A phenylalanine on a loop offers its aromatic ring at this site on a putative ketoacyl reductase, the target of a 77-residue helical minibinder. Every structure and binding outcome described here is computed, not measured.

Target sequence: MSTLAIVGAGPQLGRAIGRRFAAEGVDVALIARSRTTLQAVADDLSDMGVRAEAFPADVTDRPALHAALTAAEERLGPIDILEYSPAPSPADLSRAPLVEATKVTVDSVLAQLDLYLLGGVAAVQHVLPGMLERGTGTILISSGAGSGPMIAPHVANVQIATGGMRNWILNLHAALSGTGVYAAHVAIAAFIGQGGHDSQPQTIAEAYWRLHTGRTEAELVIQDLPDDYLERGLADKFVEP

Starting binder: GARAALKAAMELFKEKSREKQRRETADDGDNAEEERELNEKDIAQVEEMFEKMAEKGEEETRKAIPLLLYLFSLMFK

Modelled complex:
């Protein structure tokens, strides 16, 4: 019996990943700030016949994140699969403002590192030793396309954090060769739930399951933007279904 | 055009942000109105950023659209 921890669990992607793994009999621990969102997802997953439980925590509060992961292990057993995909709110943008590339300051970078990257480091630090001892584990870390392929100077401080996260996971993938533990980065260039087939949460969740079972790619890019989206604009895709 | 596309995407961003805020404060009774007002302030800051880009012309407006997509990819999972 396996346990998946979803850190940064939300009602779209996190729920869909949880459902995909629960369909395979995987128990699910849900970690994020919103108790209401987590409980709704936990209830939905429990209806599928697995154990699914909510462990509210803010990833920027490292002791709380560690305590949530420990509680998940106590209730559901060792974490065999970690998925990390933080989803900030507009309130987070007030605390960690978007900063254009020529205006980046040390503090504006630190705020974005705290919001996106450092929770991932803490979560992996928590689960990885046990995975290595057991000789099995999966670590999947998700970010947007701006982590590598997209140049977006108006949000440059965010790109520092997500770019660093991507780079770290690619190196972790290489370092874990031969250990039985698999790590991959997922770059999502899609409006989750708003675009076509490849943007749908359940389609994306299937890709996470394929990574987990295939255990080969260091990175998967999920792309559901039209080739000419800069020329035509995105409203044509979303306004004219 | 590019300006219409940005406007439509901004309206969707605002709708999703308000849905998320209402969901996250559903249990929080006394704080719900304060959180709503803070959320509206944050939405306005994002909107102002994109309006400033649009004022610079069609090329900058086209660049604004992928940035708004990026915010969606981070915020509404």
């Amino acid at each position: 019996m396996s346990t998946l921890a979803i850190v940064g669990a939300g009602p779209q992607l996190g729920r869909a990943i949880g459902r995909r793994f629960a369909a395979e009999g995987v128990d699910v621990a849900l970690i994020a700030r919103s108790r209401t969102t987590l409980q709704a997802v936990a209830d939905d997953l429990s209806d599928m016949g697995v154990r699914a439980e909510a462990f509210p925590a803010d990833v920027t509060d490292r002791p709380a994140l560690h305590a949530a992961l420990t509680a998940a292990e106590e209730r559901l057993g060792p974490i065999d699969i970690l998925e990390y995909s933080p989803a900030p709110s507009p309130a987070d943008l007030s605390r960690a403002p978007l900063v254009e590339a020529t205006k980046v300051t040390v503090d504006s970078v630190l705020a974005q590192l705290d919001l996106y990257l450092l929770g991932g480091v803490a979560a992996v630090q928590h689960v990885l030793p046990g995975m290595l001892e057991r000789g099995t584990g999966t670590i999947l870390i998700s970010s947007g396309a701006g982590s590598g392929p997209m140049i977006a100077p108006h949000v440059a401080n965010v790109q520092i954090a997500t770019g660093g996260m991507r780079n770290w996971i690619l190196n972790l993938h290489a370092a874990l060769s031969g250990t039985g533990v698999y790590a991959a980065h997922v770059a999502i260039a899609a409006f989750i739930g708003q675009g076509g087939h490849d943007s749908q949460p359940q389609t994306i969740a299937e890709a996470y399951w394929r990574l987990h079972t295939g255990r080969t790619e260091a990175e998967l890019v999920i792309q559901d933007l039209p080739d000419d989206y800069l020329e035509r604009g995105l409203a044509d895709k979303f306004v004219e279904p | 055009g590019a300006r219409a596309a940005l406007k439509a995407a901004m309206e969707l961003f605002k709708e999703k942000s308000r849905e998320k805020q209402r969901r996250e404060t559903a249990d929080d009774g006394d704080n719900a109105e304060e959180e709503r007002e803070l959320n509206e302030k944050d939405i306005a800051q994002v909107e102002e950023m994109f309006e400033k880009m649009a004022e610079k012309g069609e090329e900058e407006t086209r660049k604004a659209i992928p940035l708004l997509l990026y915010l969606f990819s981070l915020m509404f999972k």

Each design is compared with its parent, the best design so far.

## Design 1: position 72

Problem: The starting binder has no reliable placement on the target. What does alanine in place of Phe72, in helix 3, do?

Solution: Predicted affinity is higher, and this becomes the parent. Ala72 rests against target Phe191, suggesting that the larger side chain leaves too little room for that ring.

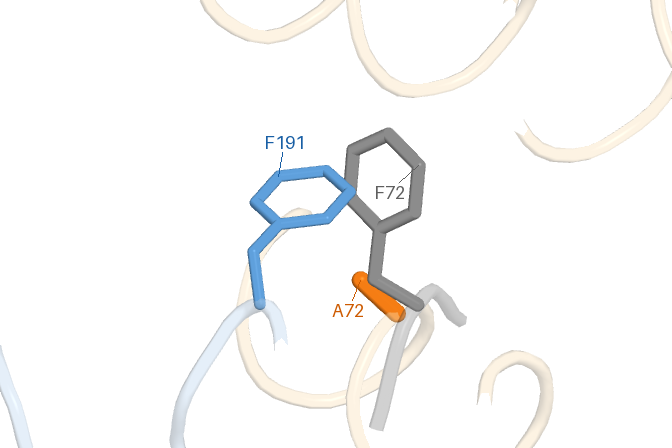
Alanine (orange) in place of Phe72 (gray), with target Phe191 (blue). These views use one predicted model apiece and draw its polar contacts as dashes; the discussion ignores those that don't recur across predictions.

## Design 2: position 63

Problem: Lys63, in helix 3, makes no lasting target contact. Does glutamate in its place matter?

Solution: The mutation is predicted to be neutral and is dropped. Glu63 is equally unengaged, which may explain why reversing the charge matters little. Binder Tyr70 gains a hydrogen bond to target Gln159.

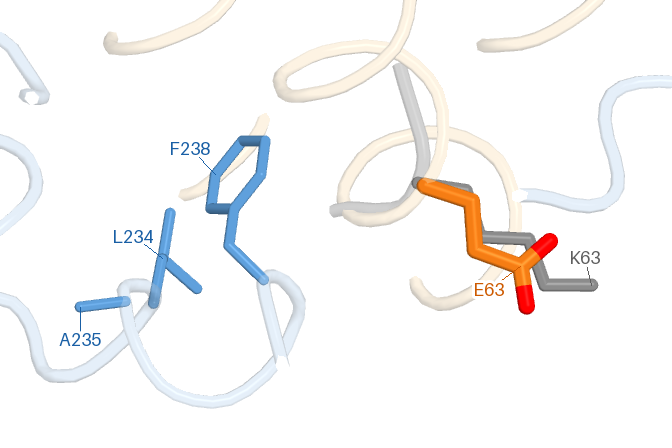
Glutamate in place of Lys63, with target Leu234, Ala235 and Phe238.

## Design 3: position 66

Problem: Pro66, in helix 3, lies against target Tyr229. How does valine in its place fare?

Solution: It comes out level in the prediction, so proline stays. Val66 only grazes target Met150, and binder Tyr70 loses its packing against target Gln159.

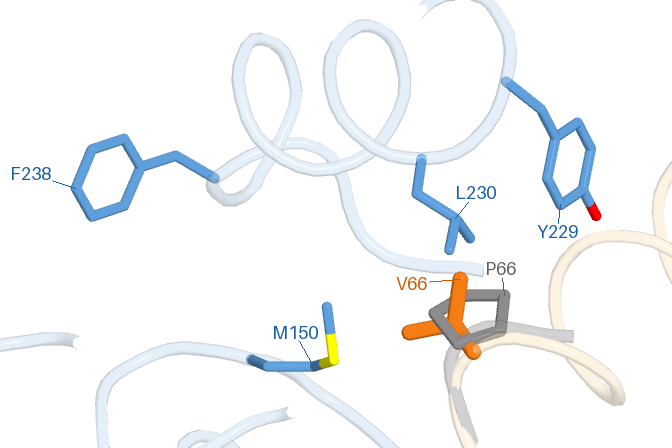
Valine in place of Pro66, with target Met150 and Tyr229.

## Design 4: positions 35, 59 and 72

Problem: Glu35 in helix 2 brushes target Ala91; in helix 3, Glu59 has no steady partner and Ala72 meets target Phe191. What about tyrosine in place of Glu35, phenylalanine in place of Glu59 and tryptophan in place of Ala72?

Solution: Predicted affinity is far lower, and all three are discarded. The binder loses its defined placement. Renewed bulk at position 72 is a plausible cause, but is not isolated.

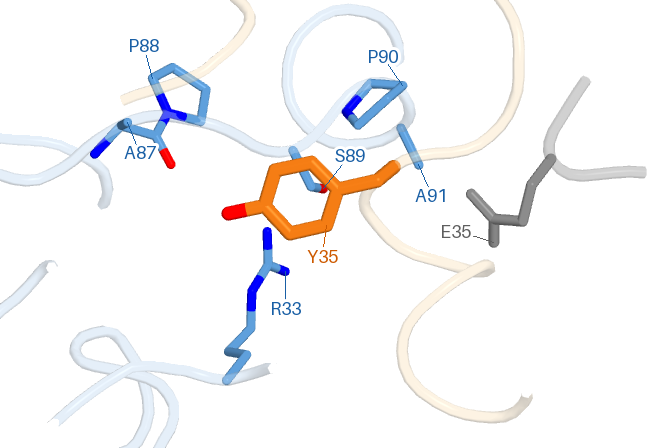
Tyrosine in place of Glu35, overlaid on the parent's pose, with target Pro90 and Ala91.

## Design 5: position 69

Problem: Leu69, in helix 3, touches target Phe191 and Leu225. Does isoleucine in its place change anything?

Solution: It is expected to enhance affinity and is kept. Ile69 retains both contacts and adds target Ala190, Pro226 and Phe238, so its branching probably suits this nonpolar patch. Binder Tyr70 also hydrogen-bonds to target Gln159, though that bond brings no evident benefit in design 2.

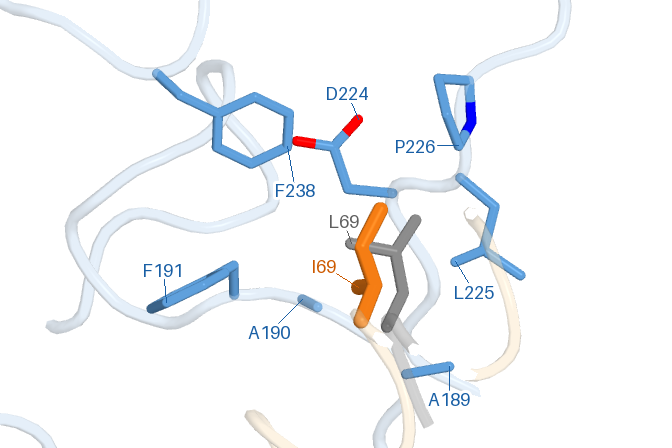
Isoleucine in place of Leu69, with target Ala190, Phe191, Leu225 and Pro226.

## Design 6: position 75

Problem: Met75, in helix 3, nestles against target Pro90 and Leu93. What follows from glutamine in its place?

Solution: The design falls far behind in the prediction, and methionine stays. No dependable complex emerges, perhaps because a long side chain ending in an amide suits these nonpolar neighbours poorly.

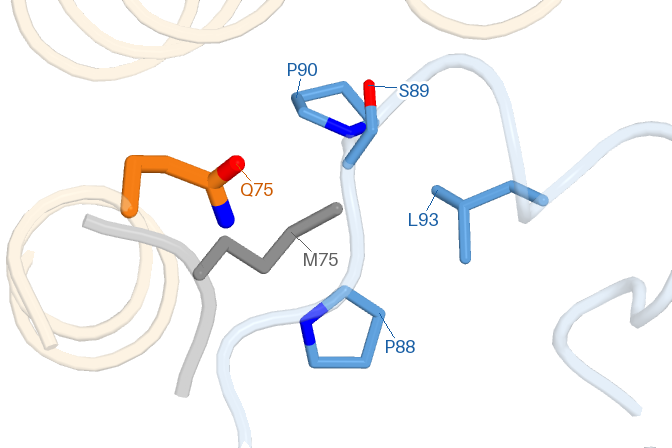
Glutamine in place of Met75, overlaid on the parent's pose, with target Pro90 and Leu93.

## Design 7: position 23

Problem: Arg23, in helix 1, leans on target Pro11. How does serine in its place compare?

Solution: Predicted affinity is about the same, so the parent stands. Ser23 hydrogen-bonds to target Ser34 and Thr37, and binder Phe13 reaches target Pro90, but binder Lys20 loses its bond to the target's Pro88 backbone. Gains and losses may cancel.

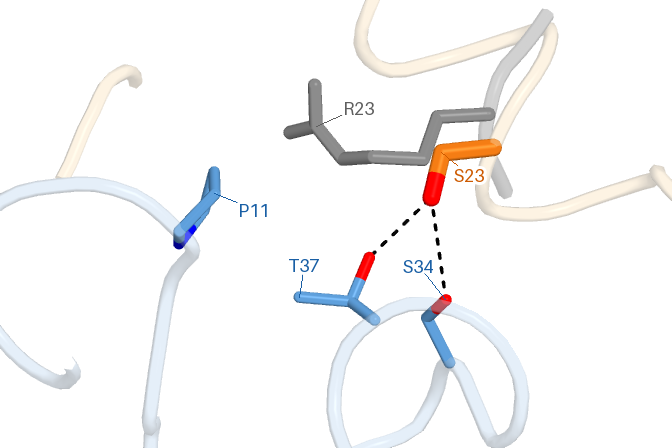
Serine in place of Arg23, with target Pro11, Ser34 and Thr37.

## Design 8: position 13

Problem: Phe13, in helix 1, lightly contacts target Phe191. What happens with leucine in its place?

Solution: The mutation is predicted to be strongly deleterious and is rejected. The binder's placement becomes uncertain. So slight a contact does not explain this; the ring may support the binder's own fold.

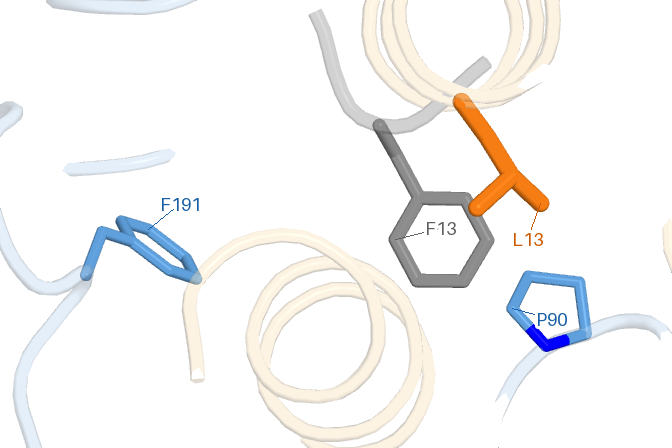
Leucine in place of Phe13, with target Pro90 and Phe191.

## Design 9: position 8

Problem: Ala8, in helix 1, has no persistent target partner. What does glutamine in its place do?

Solution: The designs roughly tie by the score, and alanine remains. Gln8 finds no partner either, as expected outside the interface.

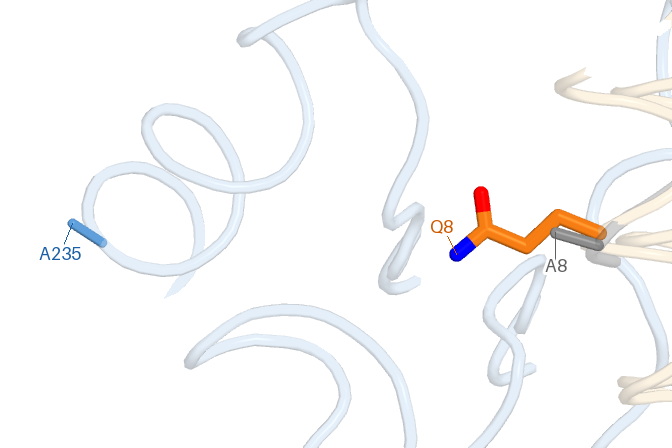
Glutamine in place of Ala8, with target Ala235.

## Design 10: positions 12, 75 and 77

Problem: Leu12 in helix 1 contacts target Phe191, Gln194 and Phe238, and Met75 covers target Pro90 and Leu93. Terminal Lys77 hydrogen-bonds to the target backbone at Gln12, Leu13 and Pro86. What comes of phenylalanine in place of Leu12, valine in place of Met75 and histidine in place of Lys77?

Solution: Together they are expected to reduce affinity greatly, and none is kept. The model no longer settles on a pose. Three contact points change at once, so the cause cannot be assigned.

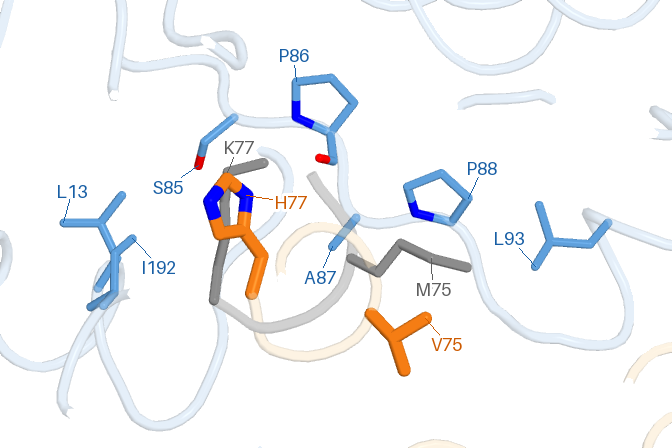
Histidine in place of Lys77 and valine in place of Met75, with target Leu13, Pro86 and Leu93.

## Design 11: position 75

Problem: Met75 still sits against target Pro90 and Leu93. How does aspartate in its place fare?

Solution: It is far inferior by the score and is set aside. No reliable pose remains; burying a carboxylate beside nonpolar residues is probably costly.

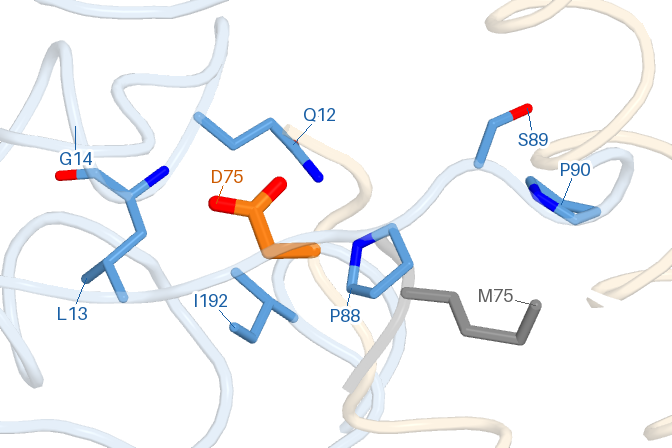
Aspartate in place of Met75, overlaid on the parent's pose, with target Pro88, Ser89 and Pro90.

## Design 12: position 70

Problem: Tyr70, in helix 3, lies against target Gly144, Gly146 and Met150 and hydrogen-bonds to target Gln159 and Thr162. What does glutamate in its place do?

Solution: It comes out ahead in the prediction and is carried forward. Glu70 keeps the Gln159 bond and adds bonds to the target backbone at Ala145 and Gly146, whose NH groups likely suit a carboxylate. Elsewhere, binder Gln21 and Glu24 reach target Pro90, while binder Lys20 loses a bond to target Ala87.

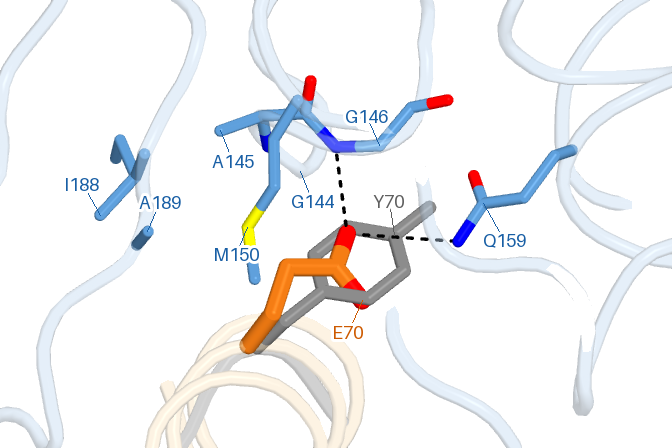
Glutamate in place of Tyr70, with target Ala145, Gly146 and Gln159.

## Design 13: position 42

Problem: Asp42, in helix 2, touches target Leu93 and hydrogen-bonds to target Ser94. What about histidine in its place?

Solution: The mutation is predicted to be beneficial and joins the parent. His42 gives up those bonds but contacts both target Pro90 and Leu93. A ring may cover this nonpolar surface better than a carboxylate does.

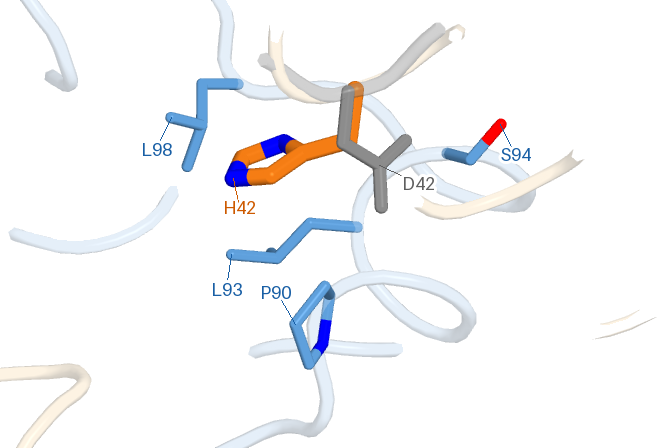
Histidine in place of Asp42, with target Pro90, Leu93 and Ser94.

## Design 14: position 39

Problem: Asn39, in helix 2, abuts target Pro90. Does threonine in its place make a difference?

Solution: The design is superior by the score and becomes the parent. Thr39 touches the same proline, perhaps fitting better through its methyl group. Other contacts shift in both directions, leaving the reason uncertain.

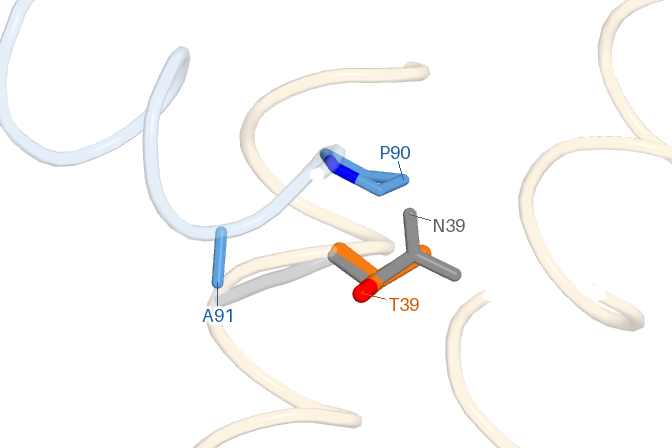
Threonine in place of Asn39, with target Pro90 and Ala91.

## Design 15: positions 20, 66 and 75

Problem: Lys20 in helix 1 touches target Ser89 and Pro90, Pro66 now meets target Leu225, and Met75 contacts target Pro90 and Leu93. What results from tyrosine in place of Lys20, alanine in place of Pro66 and threonine in place of Met75?

Solution: Predicted affinity is higher, and all three are kept. Tyr20 lies along target Pro88 to Pro90 and hydrogen-bonds to the target's Ala87 backbone. Ala66 meets target Tyr229, and binder Glu24 gains a salt bridge to target Arg33. Thr75 touches target Pro90 and bonds to the Pro88 backbone, possibly satisfying its polar group as glutamine and aspartate cannot. No single mutation can be credited.

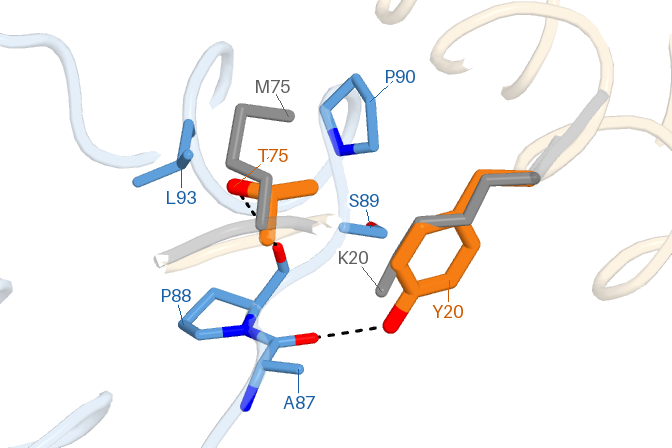
Tyrosine in place of Lys20 and threonine in place of Met75, with target Ala87, Pro88 and Pro90.

## What the target wants

Design 15 is the best overall, far ahead of the start in the prediction and with a confidently modelled interface.

Its sequence: GARAALKAAMELFKEKSREYQRRETADDGDNAEEERELTEKHIAQVEEMFEKMAEKGEEETRKAIALLIELASLTFK

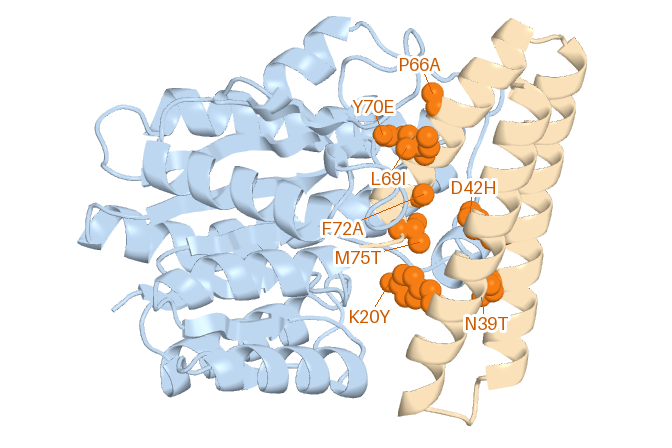
The final complex, with the target pale blue, the binder pale orange and side chains that differ from the start as orange spheres.

Around target Phe191, the predictions favor a small residue at binder position 72 and isoleucine at 69. They favor glutamate at 70, facing the target backbone at Ala145 and Gly146. Around target Pro90, they favor side chains combining packing surface with modest polarity: histidine at 42, threonine at 39 and, as a set with Ala66, tyrosine at 20 and threonine at 75.

Binder Phe13 is worth preserving, as are Leu12 and Lys77 on weaker evidence. The predictions argue against glutamine or aspartate at 75 and a bulky aromatic at 72.